Shaping a nanobody against a TOBE domain protein

The target is a TOBE domain-containing protein from Sulfurimonas sp., possibly a single domain of it: MNSIKTQITSISTLNNLNIIESKTHNDTLTMMSLDLPESLKKDSLVKLAIKPTNIMLAKEKIGAFSCENRLEAKIINIEKGELLCSITVEYLQSTLEAIITLNAANSMQLKVNEDITLLIKASDIYIKEILSAGELL

The starting design is a nanobody of 118 residues: QVQLQESGGGLVQPGGSLRLSCIASGRTSSTVVMGWFRQVPGKERTFVSGIIWANAEAYYVNSVKGRFTISRDRAKNTVYLQMNSLKPEDTAVYYCAASTLDSDHAYWGQGTQVTVSS

Predicted complex (target, then binder):
């Protein structure tokens, strides 16, 4: 469901492990993959995909933490269900969805228009597709 | 945020040539792709050509390969489309387009008419 348009800036490979860096306007994103499309290279344009349940939210900066991907966003909608809460955020001019437990959402006292940090593990990001120039436009 | 202005369209006979230009202005620093689409009345815009801003890698729809050449001048924030061996089926409004890393939305110019007719 979630996707982010990025441009590949580096690919580091050892055996079948790949560490890929890419950029948005604001951020550098790191992903870790055991499988890589054959045509992927530096400067490739891609859609990255992230499951909503794999997005952690934080209100403040955190200390030492191994999660490399920290994206600053703004909450634009909160939909509370019985067990889960859907948090819609604006990141750049796109929307992303995070799904957390209702208890977590209540404990954090999340509010619409609040700034929030998205935390996403490198192993929870994958390449949905490599984009040709036409698909980007 | 990004404004695009095309020029270079016109009327040309079959087999002739035109060069389209598109100047980008505004917040252009995160531009990753610029390119050209064309639209025939009653149909949706279709991809013609695109260029990766960082490395000049060019892409073309099959029907224009070998006849059209896309290029860019980063210093002028300008993309060009050299159209050679024009055919009547190339007749369309040509739109410049740009994609940036800060938005999922493409930016579009106003279009320039290209007419290939004897």
């Amino acid at each position: 469901m979630n996707s982010i348009k990025t441009q590949i800036t580096s690919i580091s490979t050892l055996n079948n492990l790949n560490i890929i860096e890419s950029k948005t306007h604001n951020d550098t994103l790191t992903m870790m993959s055991l499988d890589l499309p054959e045509s992927l290279k530096k400067d490739s344009l891609v859609k990255l995909a992230i499951k909503p349940t794999n997005i952690m939210l934080a209100k403040e900066k955190i200390g030492a933490f191994s999660c490399e991907n920290r994206l600053e966003a703004k909450i634009i909608n909160i939909e509370k269900g019985e067990l889960l809460c859907s948090i819609t955020v604006e990141y750049l001019q796109s929307t992303l969805e995070a799904i957390i437990t209702l208890n977590a959402a209540n404990s954090m006292q999340l509010k619409v228009n609040e700034d929030i940090t998205l935390l996403i593990k490198a192993s929870d990001i994958y390449i949905k597709e490599i984009l040709s120039a036409g698909e980007l436009l | 945020q990004v404004q695009l202005q095309e020029s270079g369209g016109g009327l040309v006979q079959p087999g002739g040539s035109l060069r389209l230009s598109c100047i980008a202005s505004g917040r252009t620093s995160s531009t990753v792709v610029m390119g050209w689409f064309r639209q025939v009345p009653g149909k949706e815009r279709t991809f013609v050509s695109g260029i990766i801003w960082a490395n000049a890698e060019a892409y073309y729809v099959n029907s224009v390969k070998g006849r059209f050449t896309i290029s860019r001048d980063r210093a002028k924030n300008t993309v060009y489309l050299q159209m050679n061996s024009l055919k009547p089926e190339d007749t369309a409004v040509y739109y410049c387009a740009a994609s940036t890393l800060d938005s999922d939305h493409a930016y579009w110019g106003q279009g320039t008419q290209v007419t290939v007719s004897s």

At the outset the nanobody has no well-defined position on the target. All structures and binding outcomes here come from computation, and none has been measured. Each candidate makes a few binder replacements in the working design, the best so far, and is compared with it. Residues are numbered sequentially along each chain, not by an antibody scheme.

The first candidate carries Ser30Gly, Glu57Asn and Thr100Tyr, one in each binding loop, and predicted binding is diminished. It removes a hydroxyl in CDR1 and a charge in CDR2, and adds a ring in CDR3. Neither version docks reliably, so no contact explains the decline. The starting design stays.

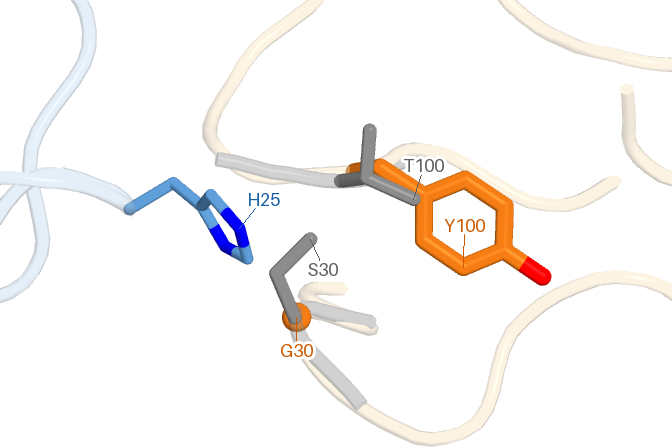
Thr100Tyr and Ser30Gly with the target's His25, with old side chains in gray, new ones in orange and target residues in blue. Throughout, dashed lines are the polar contacts of just the one model drawn; some don't hold up in repeat predictions, and the text doesn't count them.

Following Ser99Thr and Asp104Arg, both in CDR3, the modelled complex is less stable. One adds a branch beside the backbone and the other reverses a charge. With placement still uncertain, neither can be tied to a target residue, and both are dropped.

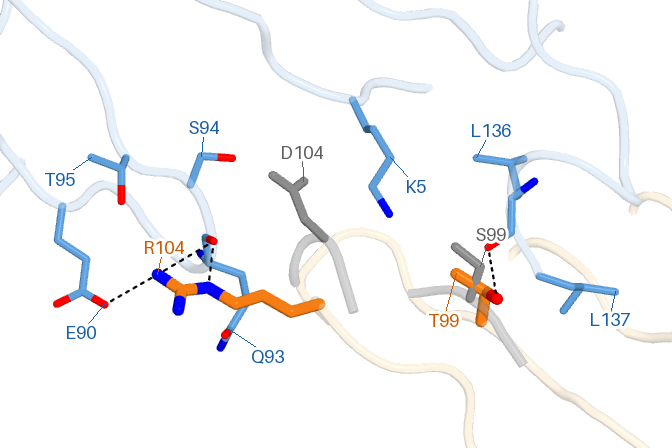
Asp104Arg and Ser99Thr with target residues including Lys5, Glu90, Gln93 and Leu136.

With Ala97Ser, Ser99Val and Asp102Met, the binder is predicted to rank below the working design. CDR3 becomes greasier overall, yet finds no settled position on the target, leaving the cause unknown. The working design is unchanged.

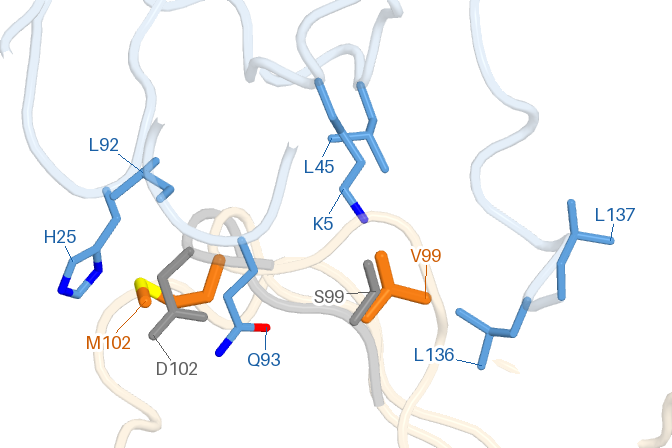
Ser99Val and Asp102Met with target residues including His25, Leu92, Gln93 and Leu136.

For the variant with Ala54Thr in CDR2 and Ala97Phe and Asp104Thr in CDR3, we'd expect binding on par with the working design's. Adding a ring and removing a charge still yields no dependable pose, and the replacements are not kept.

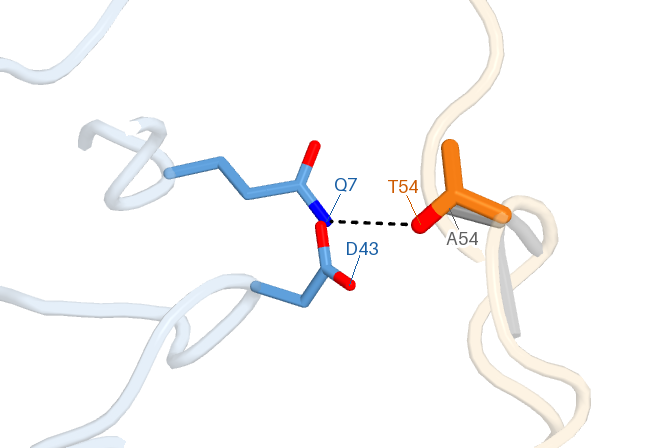
Ala54Thr with the target's Gln7 and Asp43.

The next candidate pairs Gly50Ala in CDR2 with Asp102Tyr in CDR3, and predicted binding is enhanced. A defined pose appears. Tyr102 lies against the target's His25, Leu92 and Gln93, and makes a backbone-to-backbone hydrogen bond with that glutamine. Ala50 grazes the target's Ala133 and Leu137. An aromatic ring plausibly suits the histidine and leucine better than a small acid does, though the pair must share the credit. This becomes the working design.

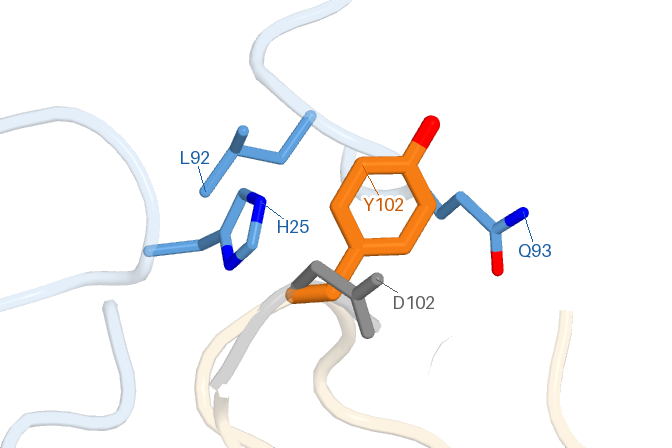
Asp102Tyr with the target's His25, Leu92 and Gln93.

Following Tyr59Asp in CDR2 and Ala97Tyr and His105Asp in CDR3, the modelled complex is far more stable. Tyr59 had rested on the target's Ala133 and Leu136. Asp59 instead hydrogen bonds to the target's Ser132 and the backbone of Gly134, and nestles against that glycine. These residues lie at the start of the target's C-terminal helix, where exposed backbone NH groups typically welcome a carboxylate. Tyr97 meets the target's Leu137, as alanine did, with more surface to offer. Asp105 has no steady partner, where histidine had brushed the target's Gln93.

The pose also shifts. Binder Val33 and Ala50 settle onto the target's Ala133, and Ile52 onto its Leu45. Meanwhile Ser30 stops packing on the target's His25, Phe47 leaves its Ala133, and Ser99 loses a hydrogen bond to its Lys5. All three replacements are carried forward.

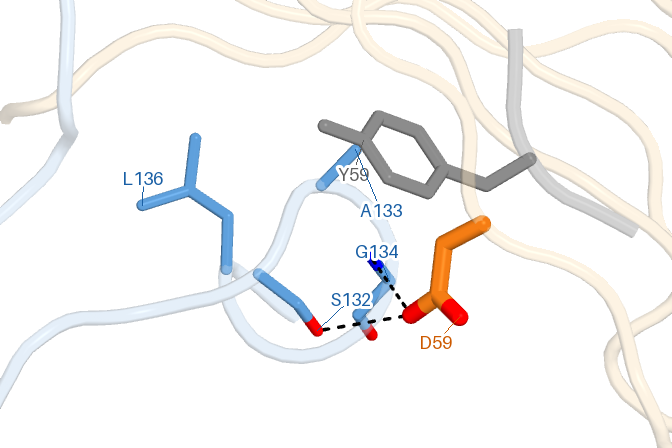
Tyr59Asp with the target's Ser132, Ala133, Gly134 and Leu136.

With Ile52Arg in CDR2 and the reversions Tyr97Ala and Tyr102Asp, the binder is predicted to rank far below the working design. Ile52 had fitted against the target's Leu45 and Ala133, whereas arginine only skims Leu45 and Leu131. Ala97 loses the target's Leu137. Asp102 keeps the target's His25 and makes a backbone bond with Gln93, but gives up the ring's packing on Thr24, Leu92 and Gln93 and its hydrogen bond to the His25 backbone. The pose moves, breaking binder Asp59's bond to the target's Ser132. Lost nonpolar packing probably outweighs new hydrogen bonds to the target's Lys5, and the candidate is discarded.

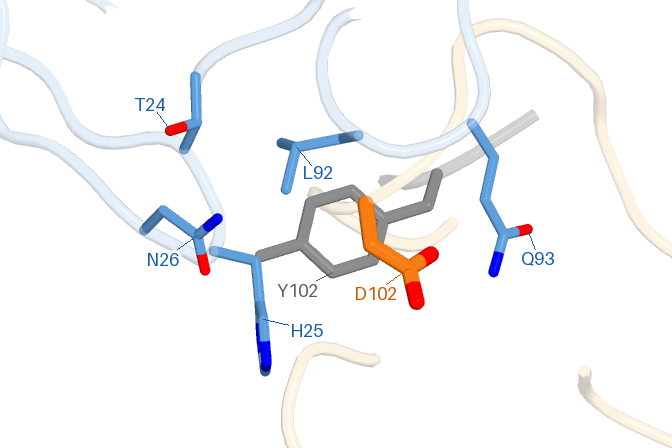
Tyr102Asp with the target's Thr24, His25, Asn26, Leu92 and Gln93.

For the variant with Trp53Leu in CDR2 and Ser99Ala and Ser103Gln in CDR3, we'd expect stronger binding than the working design's. Ser99 had only grazed the target's Leu136 and Leu137, while Ala99 packs against Leu136, a natural partner for a methyl group. Gln103 lies along the target's Gln93, in place of a backbone hydrogen bond from Ser103. Position 53 has no steady contact either way, and Tyr102 slips off the target's Thr24. The new packing may explain the gain, and all three join the working design.

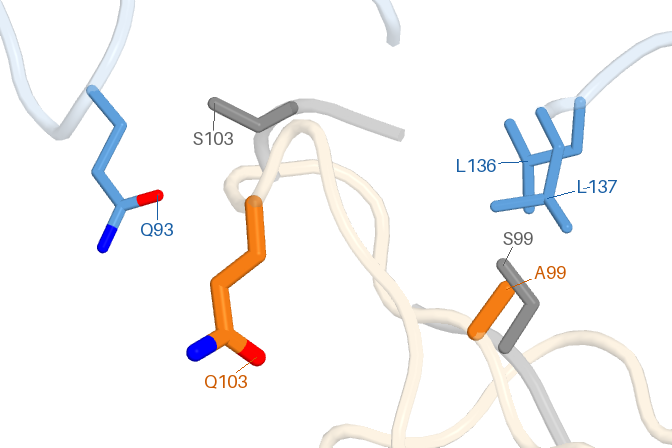
Ser99Ala and Ser103Gln with the target's Gln93, Leu136 and Leu137.

Another candidate combines the reversions Ala50Gly, Tyr97Ala and Gln103Ser, and predicted binding is diminished. Gly50 loosens its hold on the target's Ala133, and Ala97 scarcely reaches its Leu137. Ser103 still packs on the target's Gln93 and adds a hydrogen bond, while binder Asp104 gains a salt bridge to the target's Lys5. These gains apparently cannot repay thinner packing along the helix, where binder Ile52, Asp59 and Ala106 also lose contacts. The working design stands.

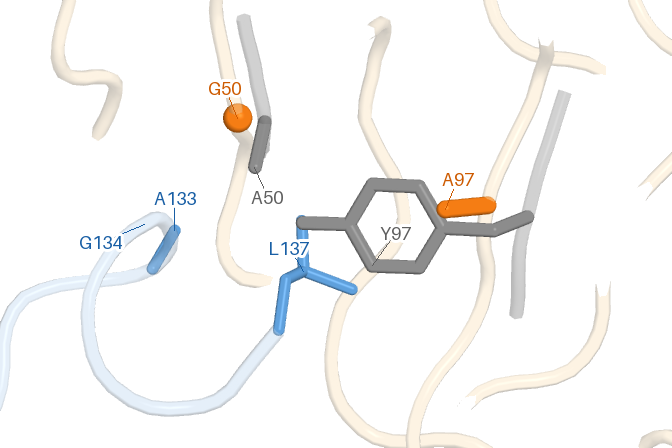
Ala50Gly and Tyr97Ala with the target's Ala133, Gly134 and Leu137.

Following Ser30Asn, Asn55Asp and Asp104Leu, one in each loop, the modelled complex is far less stable. It no longer holds a defined pose. Ser30 had hydrogen bonded to the target's His25, Asn55 had rested on its Asp43, and Asp104 had lightly touched its Gln93 and Leu137. An acid at 55 could repel the target's aspartate, but that effect is not isolated. None is kept.

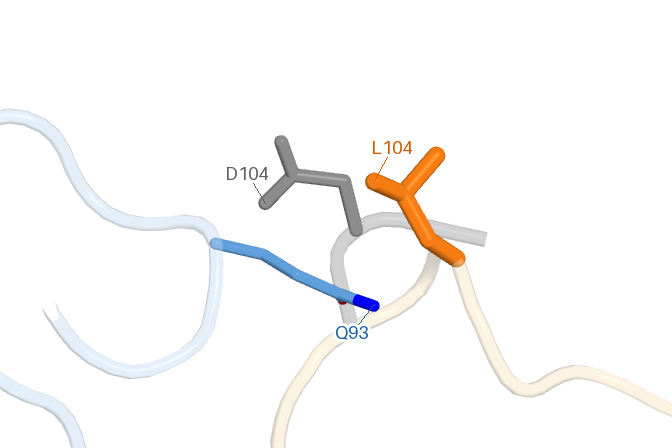
Asp104Leu with the target's Gln93.

With Val33Gly in CDR1 and Ala99Ile and Asp104Ser in CDR3, the binder is predicted to rank far below the working design. Val33 had covered the target's Ala133 and Leu136, and glycine leaves only a faint touch on Leu136. Ile99 reaches both the target's Leu136 and Leu137, while Ser104 stays peripheral. Despite some new contacts, binder Asn55, Gln103 and Ala106 lose their packing. A gap at 33 and extra bulk at 99 may together unseat the helix. The candidate is set aside.

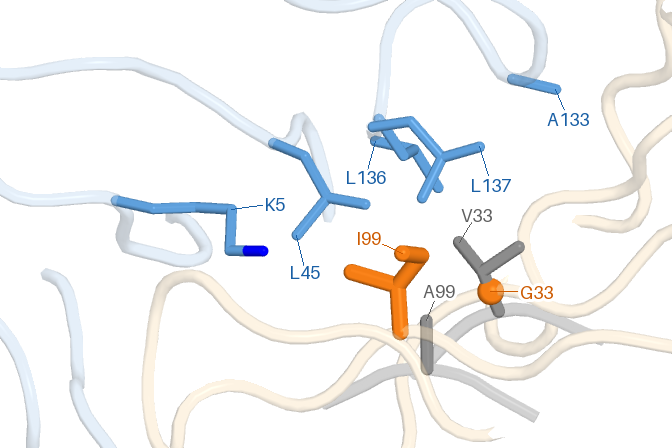
Ala99Ile and Val33Gly with target residues including Ala133, Leu136 and Leu137.

For the variant with Asp59Tyr and Tyr102Asp, we'd expect far weaker binding than the working design's. No reliable pose remains. The swap removes both the carboxylate that bonded to the target's Ser132 and Gly134 and the ring that covered its His25 and Leu92. Since the binder merely trades a tyrosine and an aspartate, where each sits evidently matters. Both reversions are rejected.

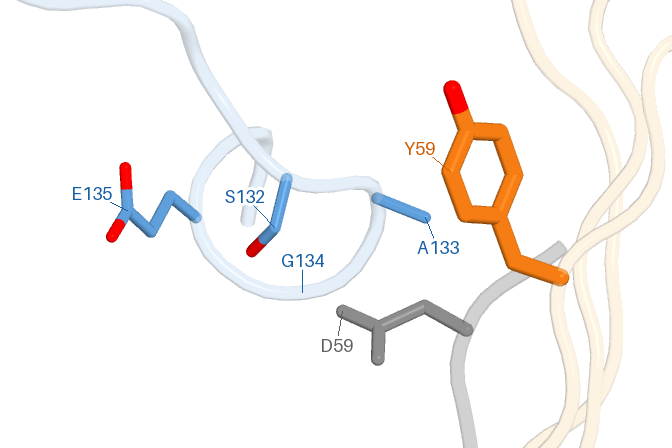
Asp59Tyr with the target's Ser132, Ala133, Gly134 and Glu135.

The next candidate carries Val32Ser in CDR1, Asp59Pro in CDR2 and Leu101Trp in CDR3, and predicted binding is sharply diminished. The pose again becomes uncertain. Val32 had packed on the target's Leu45, and Leu101 on its strand residues Lys5, Thr6 and Gln7. Serine offers less nonpolar surface, tryptophan may be too large, and proline cannot make Asp59's side-chain hydrogen bonds. Any could contribute, and all are dropped.

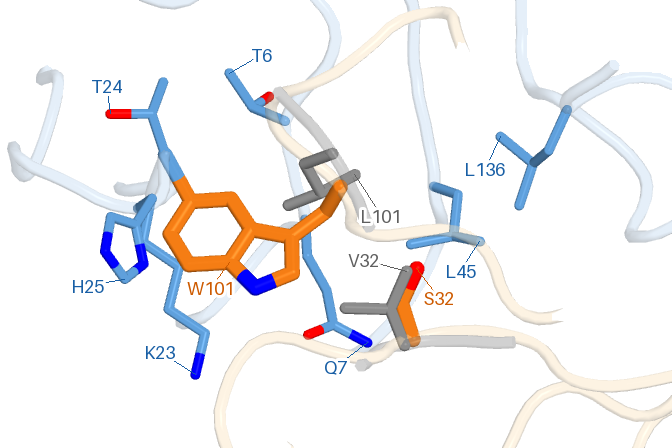
Leu101Trp and Val32Ser with target residues including Thr6, Gln7, Leu45 and Leu136.

Following Ser30Asp, Ile51Gln and Asp59Gly, the modelled complex is less stable. Asp30 keeps the hydrogen bond to the target's His25, and Gln51 in CDR2 brushes its Ala133 as isoleucine did. Gly59, however, forfeits the bonds to the target's Ser132 and Gly134 and merely grazes Ala133. That is the likeliest cause, even though binder Tyr102 gains a hydrogen bond to the target's His25. The working design stays.

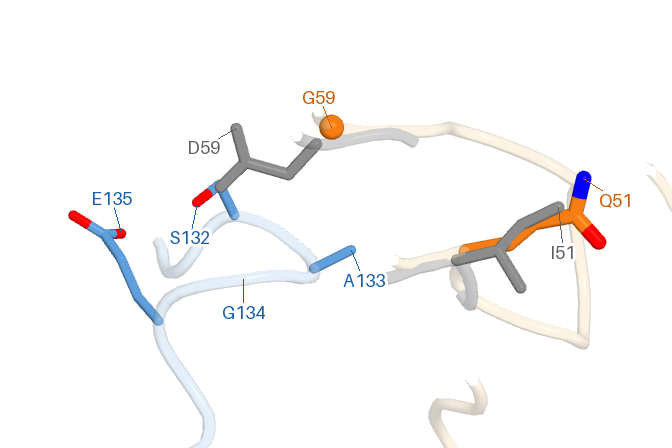
Asp59Gly and Ile51Gln with the target's Ser132, Ala133, Gly134 and Glu135.

With Ala50Gly and Asp59Tyr, the binder is predicted to rank far below the working design. Tyr59 packs on the target's Ser132 and Ala133 but makes neither of the aspartate's hydrogen bonds. Gly50 and binder Ile52 both lose their packing on the target's Ala133, although Tyr97 gains a bond to its backbone. Since Tyr102 is retained, the drop points to the CDR2 grip on the helix. Neither reversion is adopted.

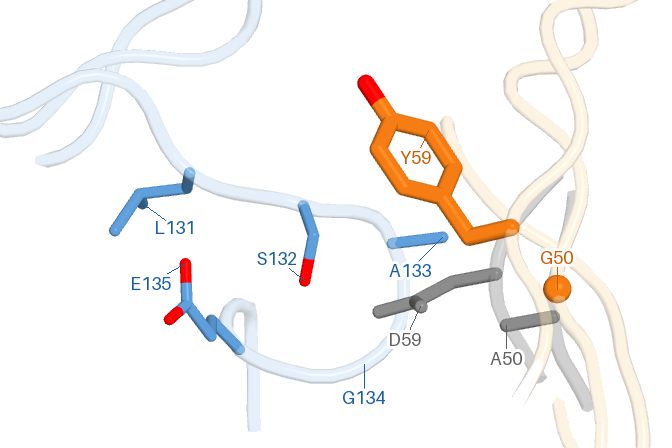
Asp59Tyr and Ala50Gly with the target's residues Leu131 through Glu135.

For the variant with Ala50Pro and Asn55Lys, we'd expect far weaker binding than the working design's. It has no trustworthy pose. Proline may distort the strand that holds position 50 against the target's Ala133. Lysine might seem a good match for the target's Asp43, where Asn55 rested, but any benefit is hidden in this pairing. Both are discarded.

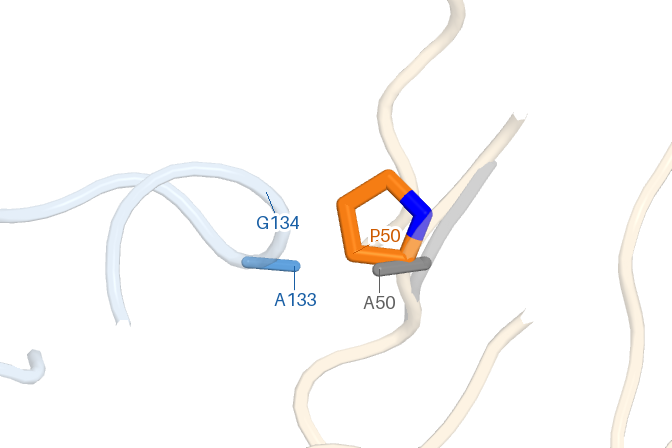
Ala50Pro with the target's Ala133 and Gly134, the variant laid onto the earlier design's pose.

Another candidate carries Leu101Phe and Tyr102Phe, and predicted binding is greatly diminished. Phe101 keeps the target's Lys5, Thr6 and Gln7 and adds Thr24, while Phe102 covers its His25 and Leu92 as tyrosine did. Binder Gln103 leaves the target's Gln93, and Val32 gains its Leu136. These modest changes do not explain so large a drop, though crowding at 101 or the missing hydroxyl at 102 could matter. The working design is retained.

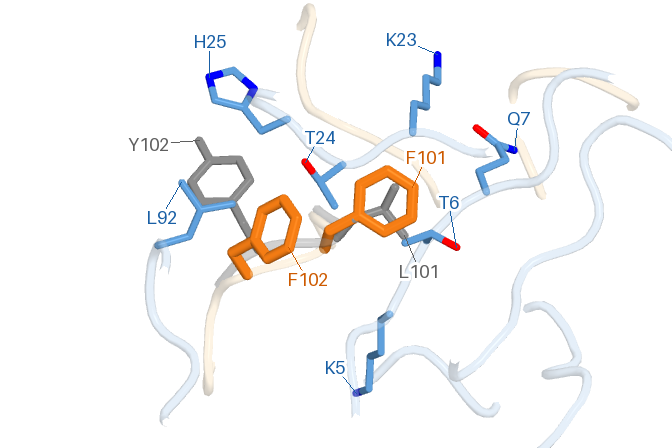
Leu101Phe and Tyr102Phe with target residues including Lys5, Gln7, Thr24, His25 and Leu92.

Following Ser30Pro, Val32Ala and Leu101Ile, the modelled complex is less stable. Pro30 loses the hydrogen bond to the target's His25, and Ala32 is too short to press on its Leu45. Ile101 keeps the target's Thr6 and Gln7 but trades Lys5 for Leu136, which binder Ala99 no longer packs against. Binder Glu57 picks up packing on the target's Lys41, yet the small losses seem to add up, and the candidate is dropped.

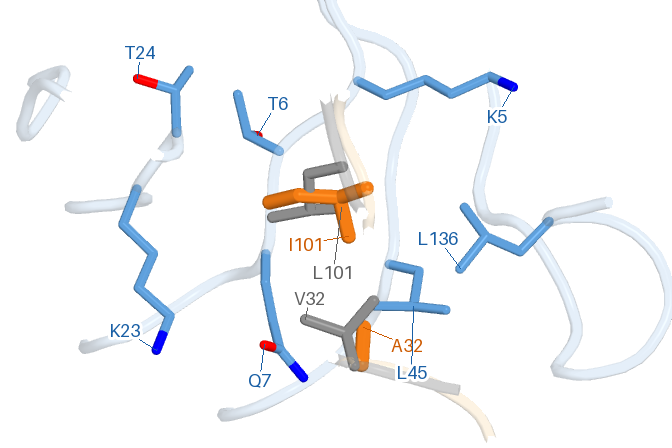
Leu101Ile and Val32Ala with target residues including Lys5, Thr6, Gln7, Leu45 and Leu136.

The best design overall carries Gly50Ala, Trp53Leu, Tyr59Asp, Ala97Tyr, Ser99Ala, Asp102Tyr, Ser103Gln and His105Asp. It has a confidently modelled interface and is predicted to bind far better than the start. Its sequence is: QVQLQESGGGLVQPGGSLRLSCIASGRTSSTVVMGWFRQVPGKERTFVSAIILANAEADYVNSVKGRFTISRDRAKNTVYLQMNSLKPEDTAVYYCYAATLYQDDAYWGQGTQVTVSS

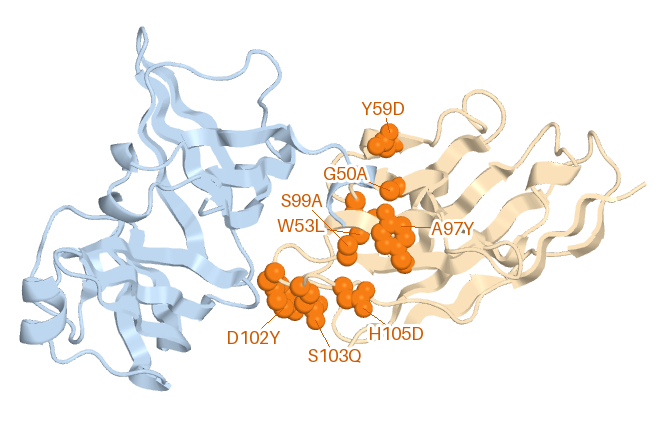
The whole final complex, with the target in pale blue, the binder in pale orange and side chains that differ from the start as orange spheres.

The predictions favor a binder that wraps the target's C-terminal helix and reaches the neighboring strands and loops. At the helix, they favor aspartate at binder position 59 to hydrogen bond with the target's Ser132 and Gly134. Compact nonpolar side chains, Val33, Ala50, Ile52 and Ala99, cover the target's Ala133 and Leu136. Binder Tyr97, Ala106 and framework Phe37 meet the target's Leu137, while framework Phe47 rests on its Gly134.

Beyond the helix, they favor Tyr102 against the target's His25 and Leu92, Leu101 across its Lys5 to Gln7, and Val32 and Ile52 on its Leu45. The rim is more polar: binder Ser30 bonds to the target's His25, Asn55 and Gln103 lie against its Asp43 and Gln93, and Glu57 forms a salt bridge with its Lys41.

Because replacements always come in groups, the cautions are inferences. The predictions disfavor giving up the acid at 59 or the tyrosine at 102, shrinking 32, 33, 50 or 97, and placing proline at 50, a charge at 52 or 55, a branched side chain at 99 or an aromatic ring at 101.